The starting design is a 76-residue minibinder that lays its first two helices against a Bacillaceae enzyme, 1-acyl-sn-glycerol-3-phosphate acyltransferase. Every structure and binding outcome here is computed, with nothing measured in a lab.

Target sequence: MRTLKMYATIATNLIKWNKKITKNALKFHNRGNPLRAYQSIDDTVIFFMNKIVEISGARVKATGFETLDKDETYLFVSNHQSNFDIPLLYTYSPIKMAFVAKQEMRKIPIMGKLMELRGHIFMNRDNPKDAVKSIQKGIEVLKSGASLAVFPEGSRSKGEAMGSFKPGALRLAIKSGVKVVPVIINGSYNLMEANNGRVKPADVEIKYLNPLDSKNYKDAVKLTEELEIIIKNELQHSQSIKE

Starting binder sequence: MLELLKSFKSALKSTNKKDEEVRKAAAFFADLFLREVRKDPGFSEEEKKAVEALYRYVKKNFGFDDDFGEDVGIFQ

This is the structural model for those sequences.
């Protein structure tokens, strides 16, 4: 019931937005102003993302976002439990961002085009040459002043246990020089993935940790190792408290 | 739920039916709704019939009838 309500809400809003949002975003892109295009999309989607979180029934405890500088460009790096991690991370950050997303999301009608216009990066994990191009495009987005988020596990854990981090995505931070915000998301898999794809209410924690200066790390491998330790330890601490 | 399906249909009625992105979205989401209602035994017969009627409406009005649905793939 809740799942179909969510899909119907998404579909209806995409249909209503298609012409107006796409036209405005394309206009700003064609004038060489991608940041204004992103803002025009964010101005519309903020309430939608919050509505998705509300429809999920998530009871969210969000912390750490107050220390983030709204004028700074960041790479957000998070563990990944659920498809809801995207609307959760977007909604509770004072800085709106695009995501490094699976290539398959590009194929969703209207949504894929809107994501591309907003500076989302679509990655094909099965083709290393395409992955390199996607990272290079992401470096350019970050250098332009637009923040990104990545999930270096490469896929959703769909449970409490965090998977291993892959180092390739952290080239985004090393090559752009932006600071990295570690993020933990805990309990979001209980919204849908733990319920055979049915959306059910659950307690969720999202915590934005203190930024790391990517310039203190010599390469993506070292930065990834540090982030994996920081995020894993904070996630495990969060899980031990919820017992 | 019936009101949300009505809202989707209303949004489709107020769009350009020849717009390729709208046509693809109509097919994609109508099929997604159909799969969801068939998967979950908790839906009533009224709800199932409403989704099936919406699917037929989309097929008829947004161009699925004669060429199979290969141009409106399912992305889940």
């Amino acid at each position: 019931m809740r799942t179909l309500k969510m899909y119907a809400t998404i579909a209806t809003n995409l249909i209503k937005w298609n012409k107006k949002i796409t036209k405005n975003a394309l206009k700003f892109h064609n004038r060489g102003n991608p940041l204004r295009a992103y803002q025009s999309i964010d101005d519309t989607v903020i309430f939608f993302m919050n509505k998705i979180v509300e429809i999920s029934g998530a009871r969210v405890k969000a912390t750490g976002f107050e220390t983030l500088d709204k004028d700074e460009t960041y790479l957000f790096v998070s563990n990944h439990q659920s498809n809801f991690d995207i609307p959760l991370l977007y909604t509770y950050s004072p800085i709106k961002m695009a995501f490094v997303a699976k290539q398959e999301m590009r194929k969703i009608p209207i949504m894929g085009k809107l994501m591309e216009l907003r500076g989302h990066i679509f990655m094909n994990r099965d083709n290393p040459k395409d992955a390199v191009k996607s990272i290079q495009k992401g470096i350019e987005v970050l250098k332009s002043g637009a923040s990104l988020a990545v999930f270096p596990e490469g896929s959703r854990s769909k449970g409490e246990a965090m998977g291993s981090f892959k180092p390739g995505a952290l080239r985004l931070a090393i090559k752009s020089g932006v600071k990295v915000v570690p993020v933990i998301i805990n309990g979001s898999y209980n919204l849908m993935e733990a319920n055979n794809g049915r959306v059910k209410p659950a307690d969720v924690e999202i915590k934005y940790l203190n930024p790391l200066d990517s310039k203190n790390y010599k390469d993506a491998v070292k930065l990834t190792e540090e982030l994996e330790i920081i995020i894993k330890n904070e996630l495990q601490h969060s899980q031990s408290i919820k017992e | 739920m019936l009101e949300l399906l009505k809202s989707f249909k209303s949004a489709l009625k107020s769009t350009n039916k020849k717009d390729e992105e709208v046509r693809k979205a109509a097919a994609f989401f109508a099929d997604l709704f159909l799969r969801e209602v068939r998967k979950d035994p908790g839906f009533s017969e009224e709800e199932k019939k409403a989704v099936e009627a919406l699917y037929r409406y989309v097929k008829k009005n947004f161009g699925f009838d004669d060429d199979f649905g290969e141009d409106v793939g399912i992305f889940q």

The binder's first helix follows the target's N-terminal helix, from K5 to I15. Its second helix meets the same stretch and also reaches a target loop made of I108, P109 and I110. Most of these contacts are nonpolar, though binder D40 forms a salt bridge with target R198. Each trial alters the best design so far, called the reference, and is compared with it.

Trial 1 swaps L to W at position 12. Computationally, this binder fares far worse than the reference. The tryptophan, in the first helix, rests against target I15 as the leucine did, but neighboring binder A11 loses target I15 and K16, and binder F8 loses a backbone hydrogen bond to target T12. The bulky ring may be nudging the helix out of place.

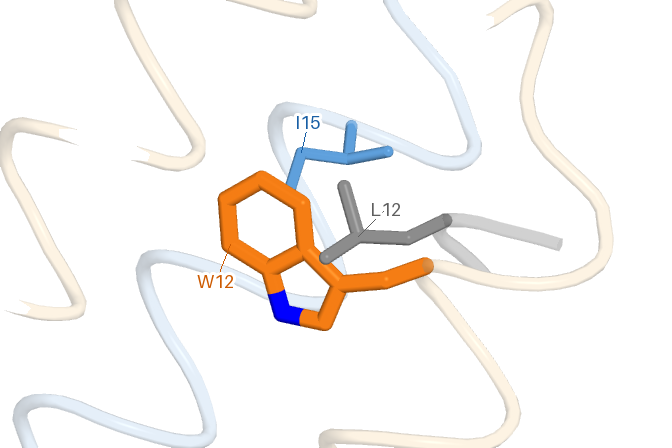
L to W at binder position 12 beside target I15, with the old side chain in gray, the new one in orange and target residues in blue. Here and below, any dashes link polar atoms that lie close in one sampled model; the text follows the consensus of the predictions, so the two can differ.

Trial 2 swaps F to L at position 29. The predicted binding outlook is strongly negative. From the second helix, the phenylalanine covers target I10, A11 and L14, whereas the leucine version cannot be placed reliably on the target. Leucine is also hydrophobic, so the likely loss is the ring's size and flat shape.

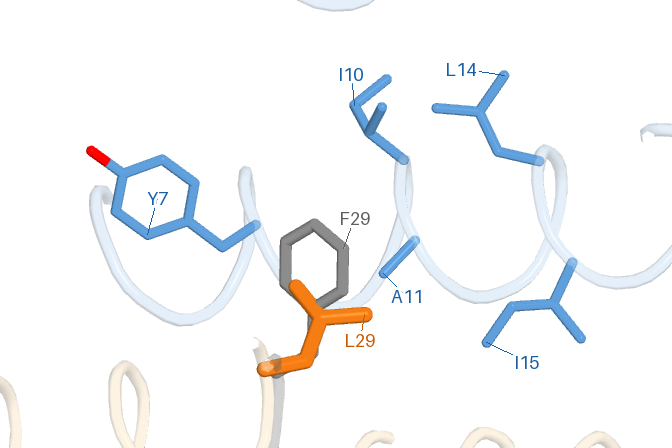
F to L at binder position 29, with target Y7, I10, A11, L14 and I15.

Trial 3 swaps F to R at position 29 and E to R at position 36. Modeling suggests a large loss of affinity. The original residues, both in the second helix, meet the target's I10 patch and L4 respectively, and with the arginines the binder's position becomes uncertain. A charge should suit that greasy patch poorly, though the two swaps cannot be judged separately.

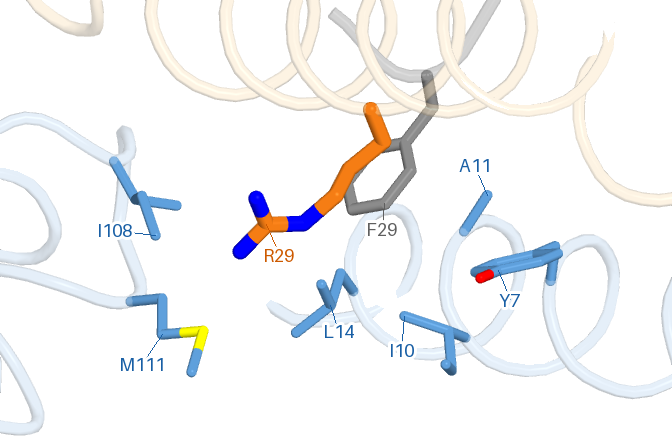
F to R at binder position 29, with target Y7, I10, A11, L14, I108 and M111.

Trial 4 swaps A to T at position 11 and A to Y at position 25. The pair is predicted to be neutral for binding. Where the alanine at 25 meets only target I110, the tyrosine spreads onto L14 and P109 and hydrogen bonds to the backbone of target A11 and I15. Meanwhile, binder positions 11 and 12 lose target I15, and binder F29 loses target L14. The gains and losses may simply cancel.

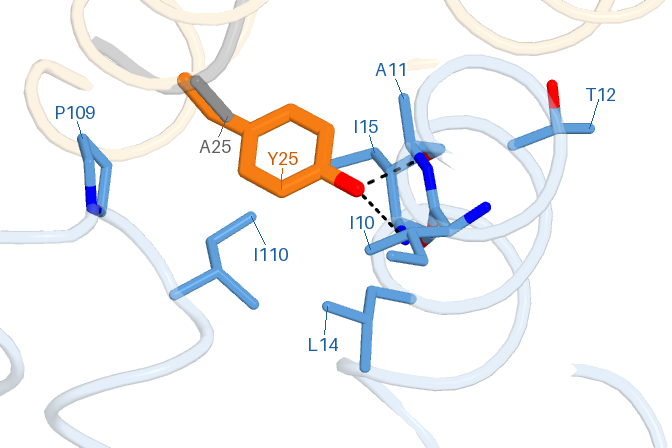
A to Y at binder position 25, with target I10, A11, T12, L14, I15, P109 and I110.

Trial 5 swaps F to Y at position 43. The change helps predicted binding, and this design becomes the reference. The residue sits in a binder loop, with its ring against target M1 and L4. Tyrosine keeps those contacts and adds hydrogen bonds to the backbone of the same residues. Backbone groups near the start of a helix often lack partners, which plausibly makes a hydroxyl useful here.

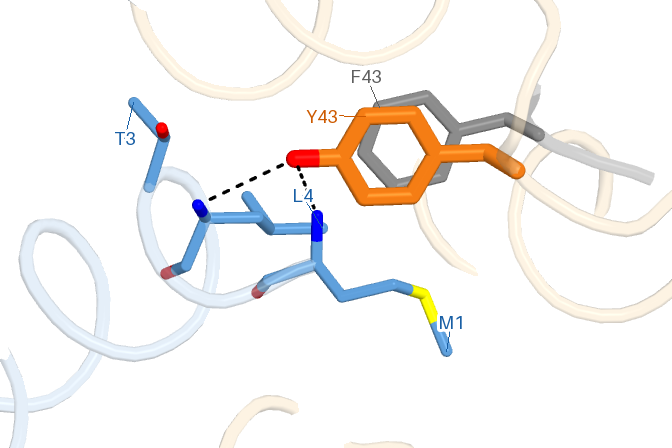
F to Y at binder position 43, with target M1, T3 and L4.

Trial 6 swaps V to I at position 22. With this variant, interaction with the target is expected to be about the same, so the reference stays. The valine, in the second helix, grazes target N18, and the isoleucine grazes target I110 instead. An extra carbon on the fringe of the interface seems to count for little.

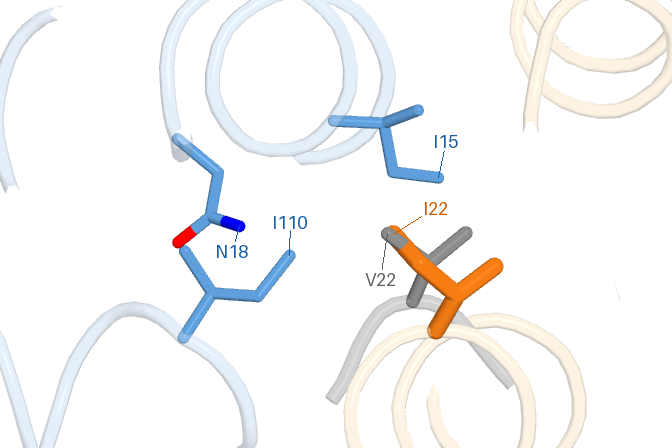
V to I at binder position 22, with target I15, N18 and I110.

Trial 7 swaps S to T at position 7. Computationally, it binds comparably to the reference and is not kept. Both of these small side chains brush target T12 from the first helix, and threonine also brushes K16. Binder F8 again loses its hydrogen bond to target T12, so that bond alone probably does not explain the drop in trial 1.

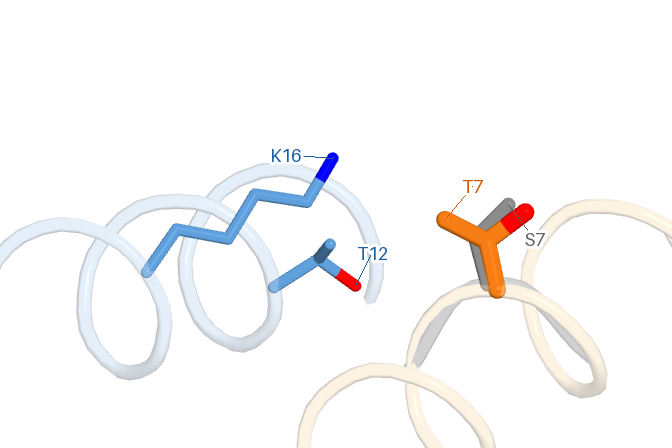
S to T at binder position 7, with target T12 and K16.

Trial 8 swaps F to A at position 28. The modeled outlook for binding is negative. The phenylalanine lies against target I108 and P109, while alanine makes no lasting contact. Aromatic rings sit well against proline, and removing this one likely weakens the second helix's hold on the target loop.

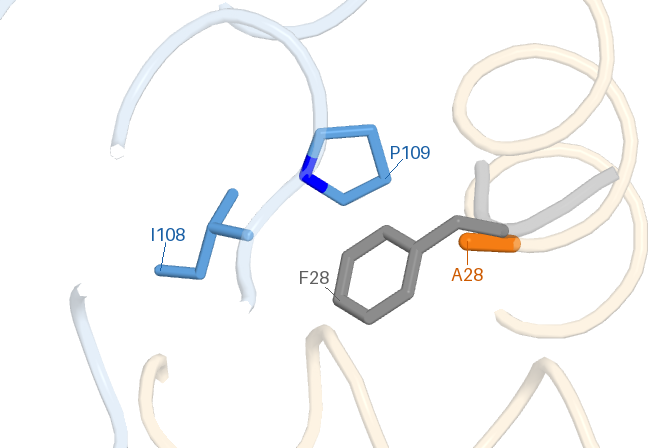
F to A at binder position 28, with target I108 and P109.

Trial 9 swaps L to Y at position 12 and F to W at position 75. Modeling suggests that the binder loses a great deal of affinity. The tyrosine only skims target I15, which the leucine meets firmly. In the binder's tail, the phenylalanine touches target Y7, I10 and I108, while the tryptophan shifts to M6, I10 and N83. Trial 1 makes a large ring at 12 a suspect, but either swap could contribute.

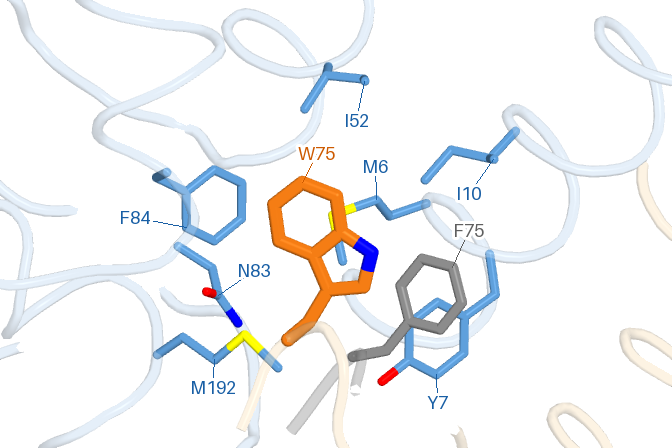
F to W at binder position 75, with target M6, Y7, I10, I52, N83, F84 and M192.

Trial 10 swaps F to M at position 29. This is predicted to be highly unfavorable for binding. Methionine keeps target A11 but gives up I10 and L14. As with leucine, a nonpolar chain appears to be a poor substitute for the broad face of the ring.

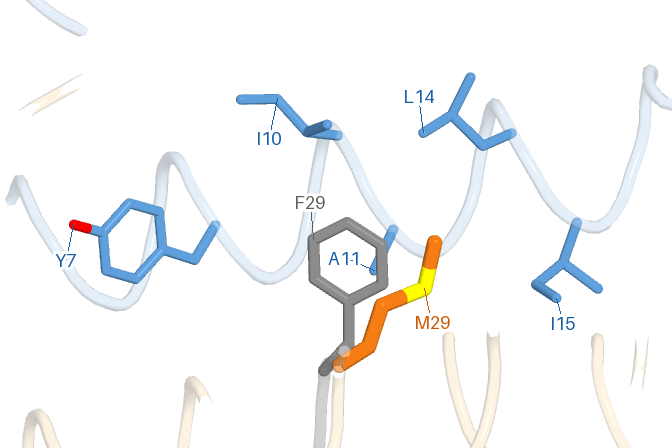
F to M at binder position 29, with target Y7, I10, A11, L14 and I15.

Trial 11 swaps L to V at position 32 and D to E at position 71. The change is neutral for predicted binding and is not carried forward. Valine still reaches target Y7 from the second helix, so a shorter nonpolar side chain seems sufficient. Neither acid at 71, in the binder's tail, holds on to the target.

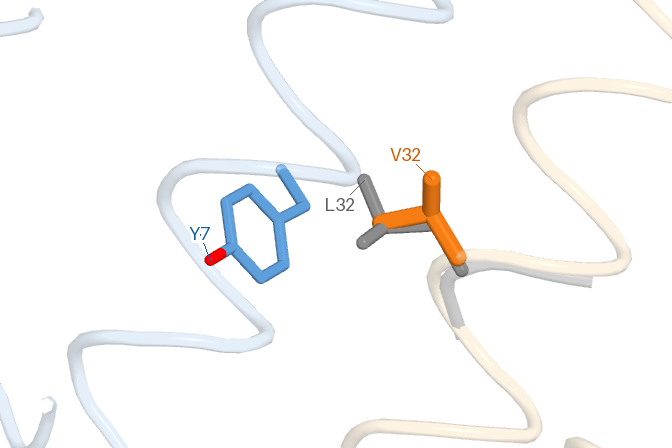
L to V at binder position 32, with target Y7.

Trial 12 swaps F to L at position 8 and P to L at position 41. With this variant, interaction is expected to be strongly disfavored. In the reference, binder F8 meets target A11 and I15 and has its backbone hydrogen bond to T12, but the leucine retains only A11. The loop leucine at 41 leans on target R198 more than proline did, while binder D40 loses its salt bridge to that arginine. Binder F33 also loses target A11. Either the smaller side chain or the disturbed loop could be responsible.

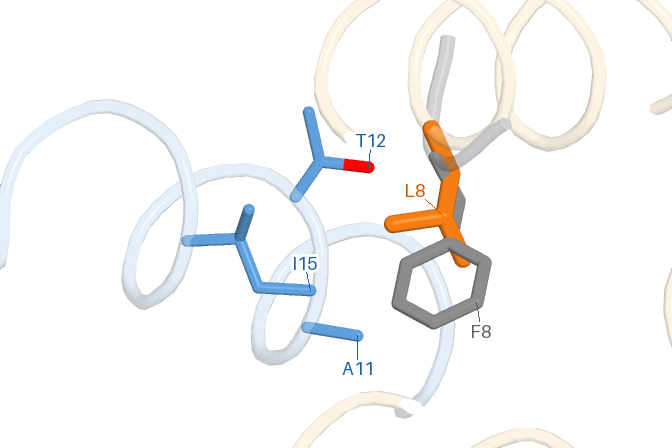
F to L at binder position 8, with target A11, T12 and I15.

Trial 13 swaps M to S at position 1 and E to D at position 21. Computationally, this binder compares favorably with the reference and replaces it, keeping Y43. Serine holds on to target L4 but drops the methionine's contacts with target M1 and K5. At 21, in the second helix, glutamate's hydrogen bond to the backbone of target I110 gives way to a salt bridge between aspartate and target K113. Nearby binder D19 also pairs with target K19. These charge pairs are a plausible source of the gain, although neither swap is tested alone.

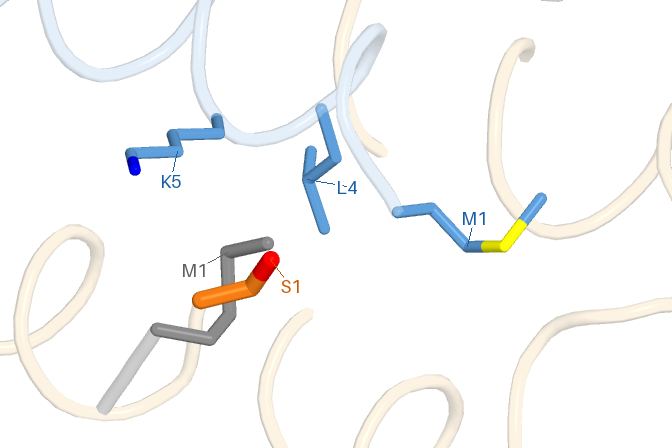
M to S at binder position 1, with target M1, L4 and K5.

Trial 14 swaps T to L at position 15 and F to W at position 28. The predicted binding outlook is negative. The leucine, in a binder loop, makes fuller contact with target I15 than threonine did, and tryptophan meets target I108 and P109 just as phenylalanine did. Only binder F8's hydrogen bond is lost, as in some neutral trials, so the contacts do not explain the decline.

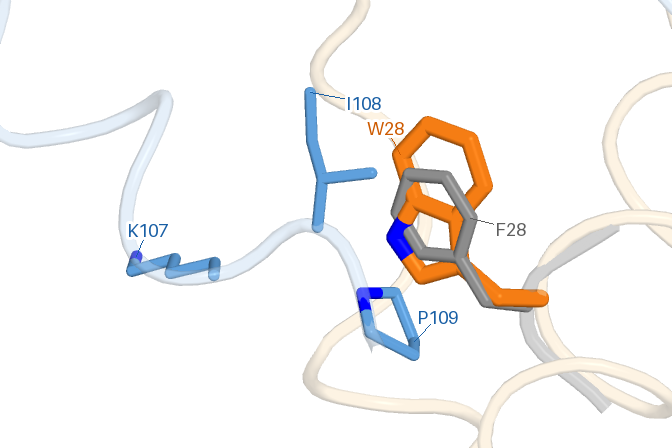
F to W at binder position 28, with target K107, I108 and P109.

Trial 15 swaps L to Q at position 12 and F to Y at position 33. Modeling suggests a steep fall in affinity. In the reference, binder L12 covers target I15, and binder F33 nestles among target L4, Y7, A8 and A11. The variant has no trustworthy placement. Both swaps bring polar groups to nonpolar surfaces, and either may be costly. Unlike at 43, the added hydroxyl at 33 may have no partner.

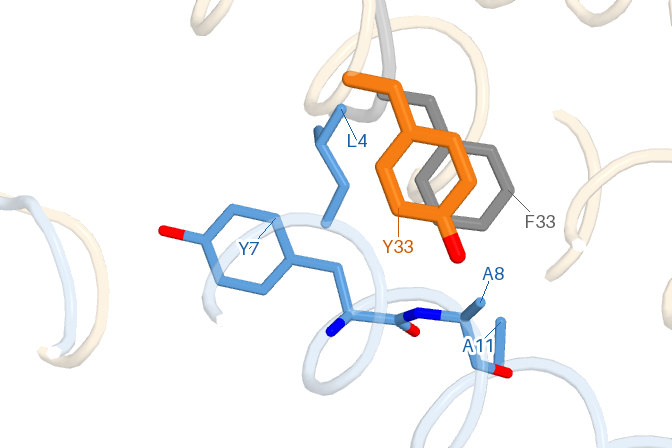
F to Y at binder position 33, with target L4, Y7, A8 and A11.

Trial 16 swaps K to E at position 60. The swap is computed to be neutral for binding and is not kept. This position lies in the third helix, and neither side chain engages the target, which likely explains why reversing the charge matters so little.

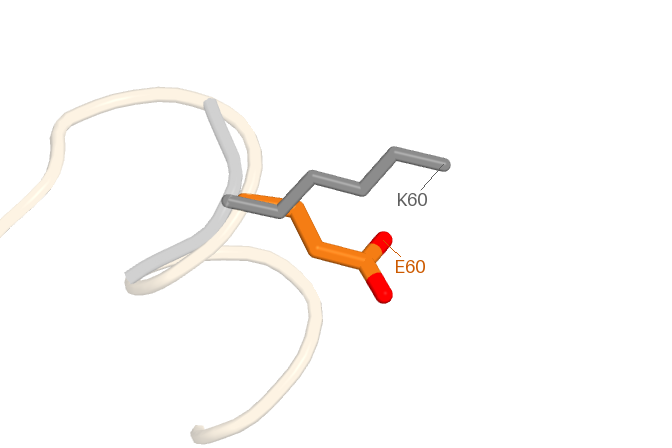
K to E at binder position 60, with no target residue near enough to be drawn.

The best design overall comes from trial 13. It carries M to S at position 1, E to D at position 21 and F to Y at position 43, and it is predicted to bind better than the starting design, with a confidently modeled interface.

Final binder sequence: SLELLKSFKSALKSTNKKDEDVRKAAAFFADLFLREVRKDPGYSEEEKKAVEALYRYVKKNFGFDDDFGEDVGIFQ

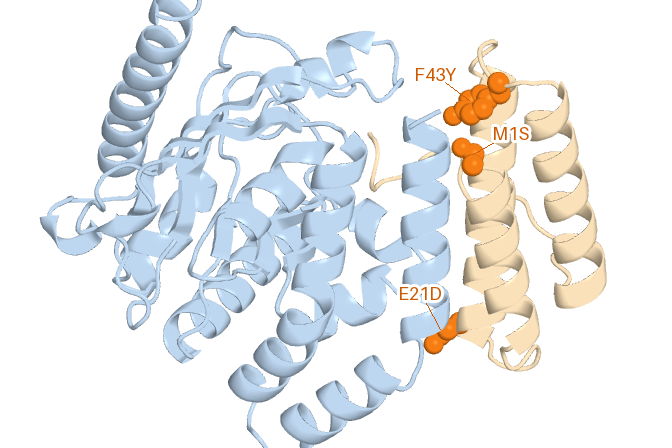
The whole final complex, with the target in pale blue, the binder in pale orange and the side chains that differ from the start as orange spheres.

For this target, the predictions favor a closely fitted nonpolar center. Binder position 29 wants phenylalanine over target I10, A11 and L14, position 28 wants a ring against target I108 and P109, and position 12 does best with leucine on target I15. The phenylalanines at 8, 33 and 75 are also worth keeping, though they are changed only alongside other swaps.

Around that center, the predictions favor polar groups with a partner in reach: tyrosine at 43 for the target's N-terminal backbone and, less certainly, aspartates at 19, 21 and 40 for target K19, K113 and R198. Binder positions 7, 22, 32, 60 and 71 tolerate the swaps tried. The changes to avoid are replacing the ring at 29, trimming 28 to alanine, putting a bulky ring at 12 and, probably, adding unpartnered polar groups to the nonpolar center.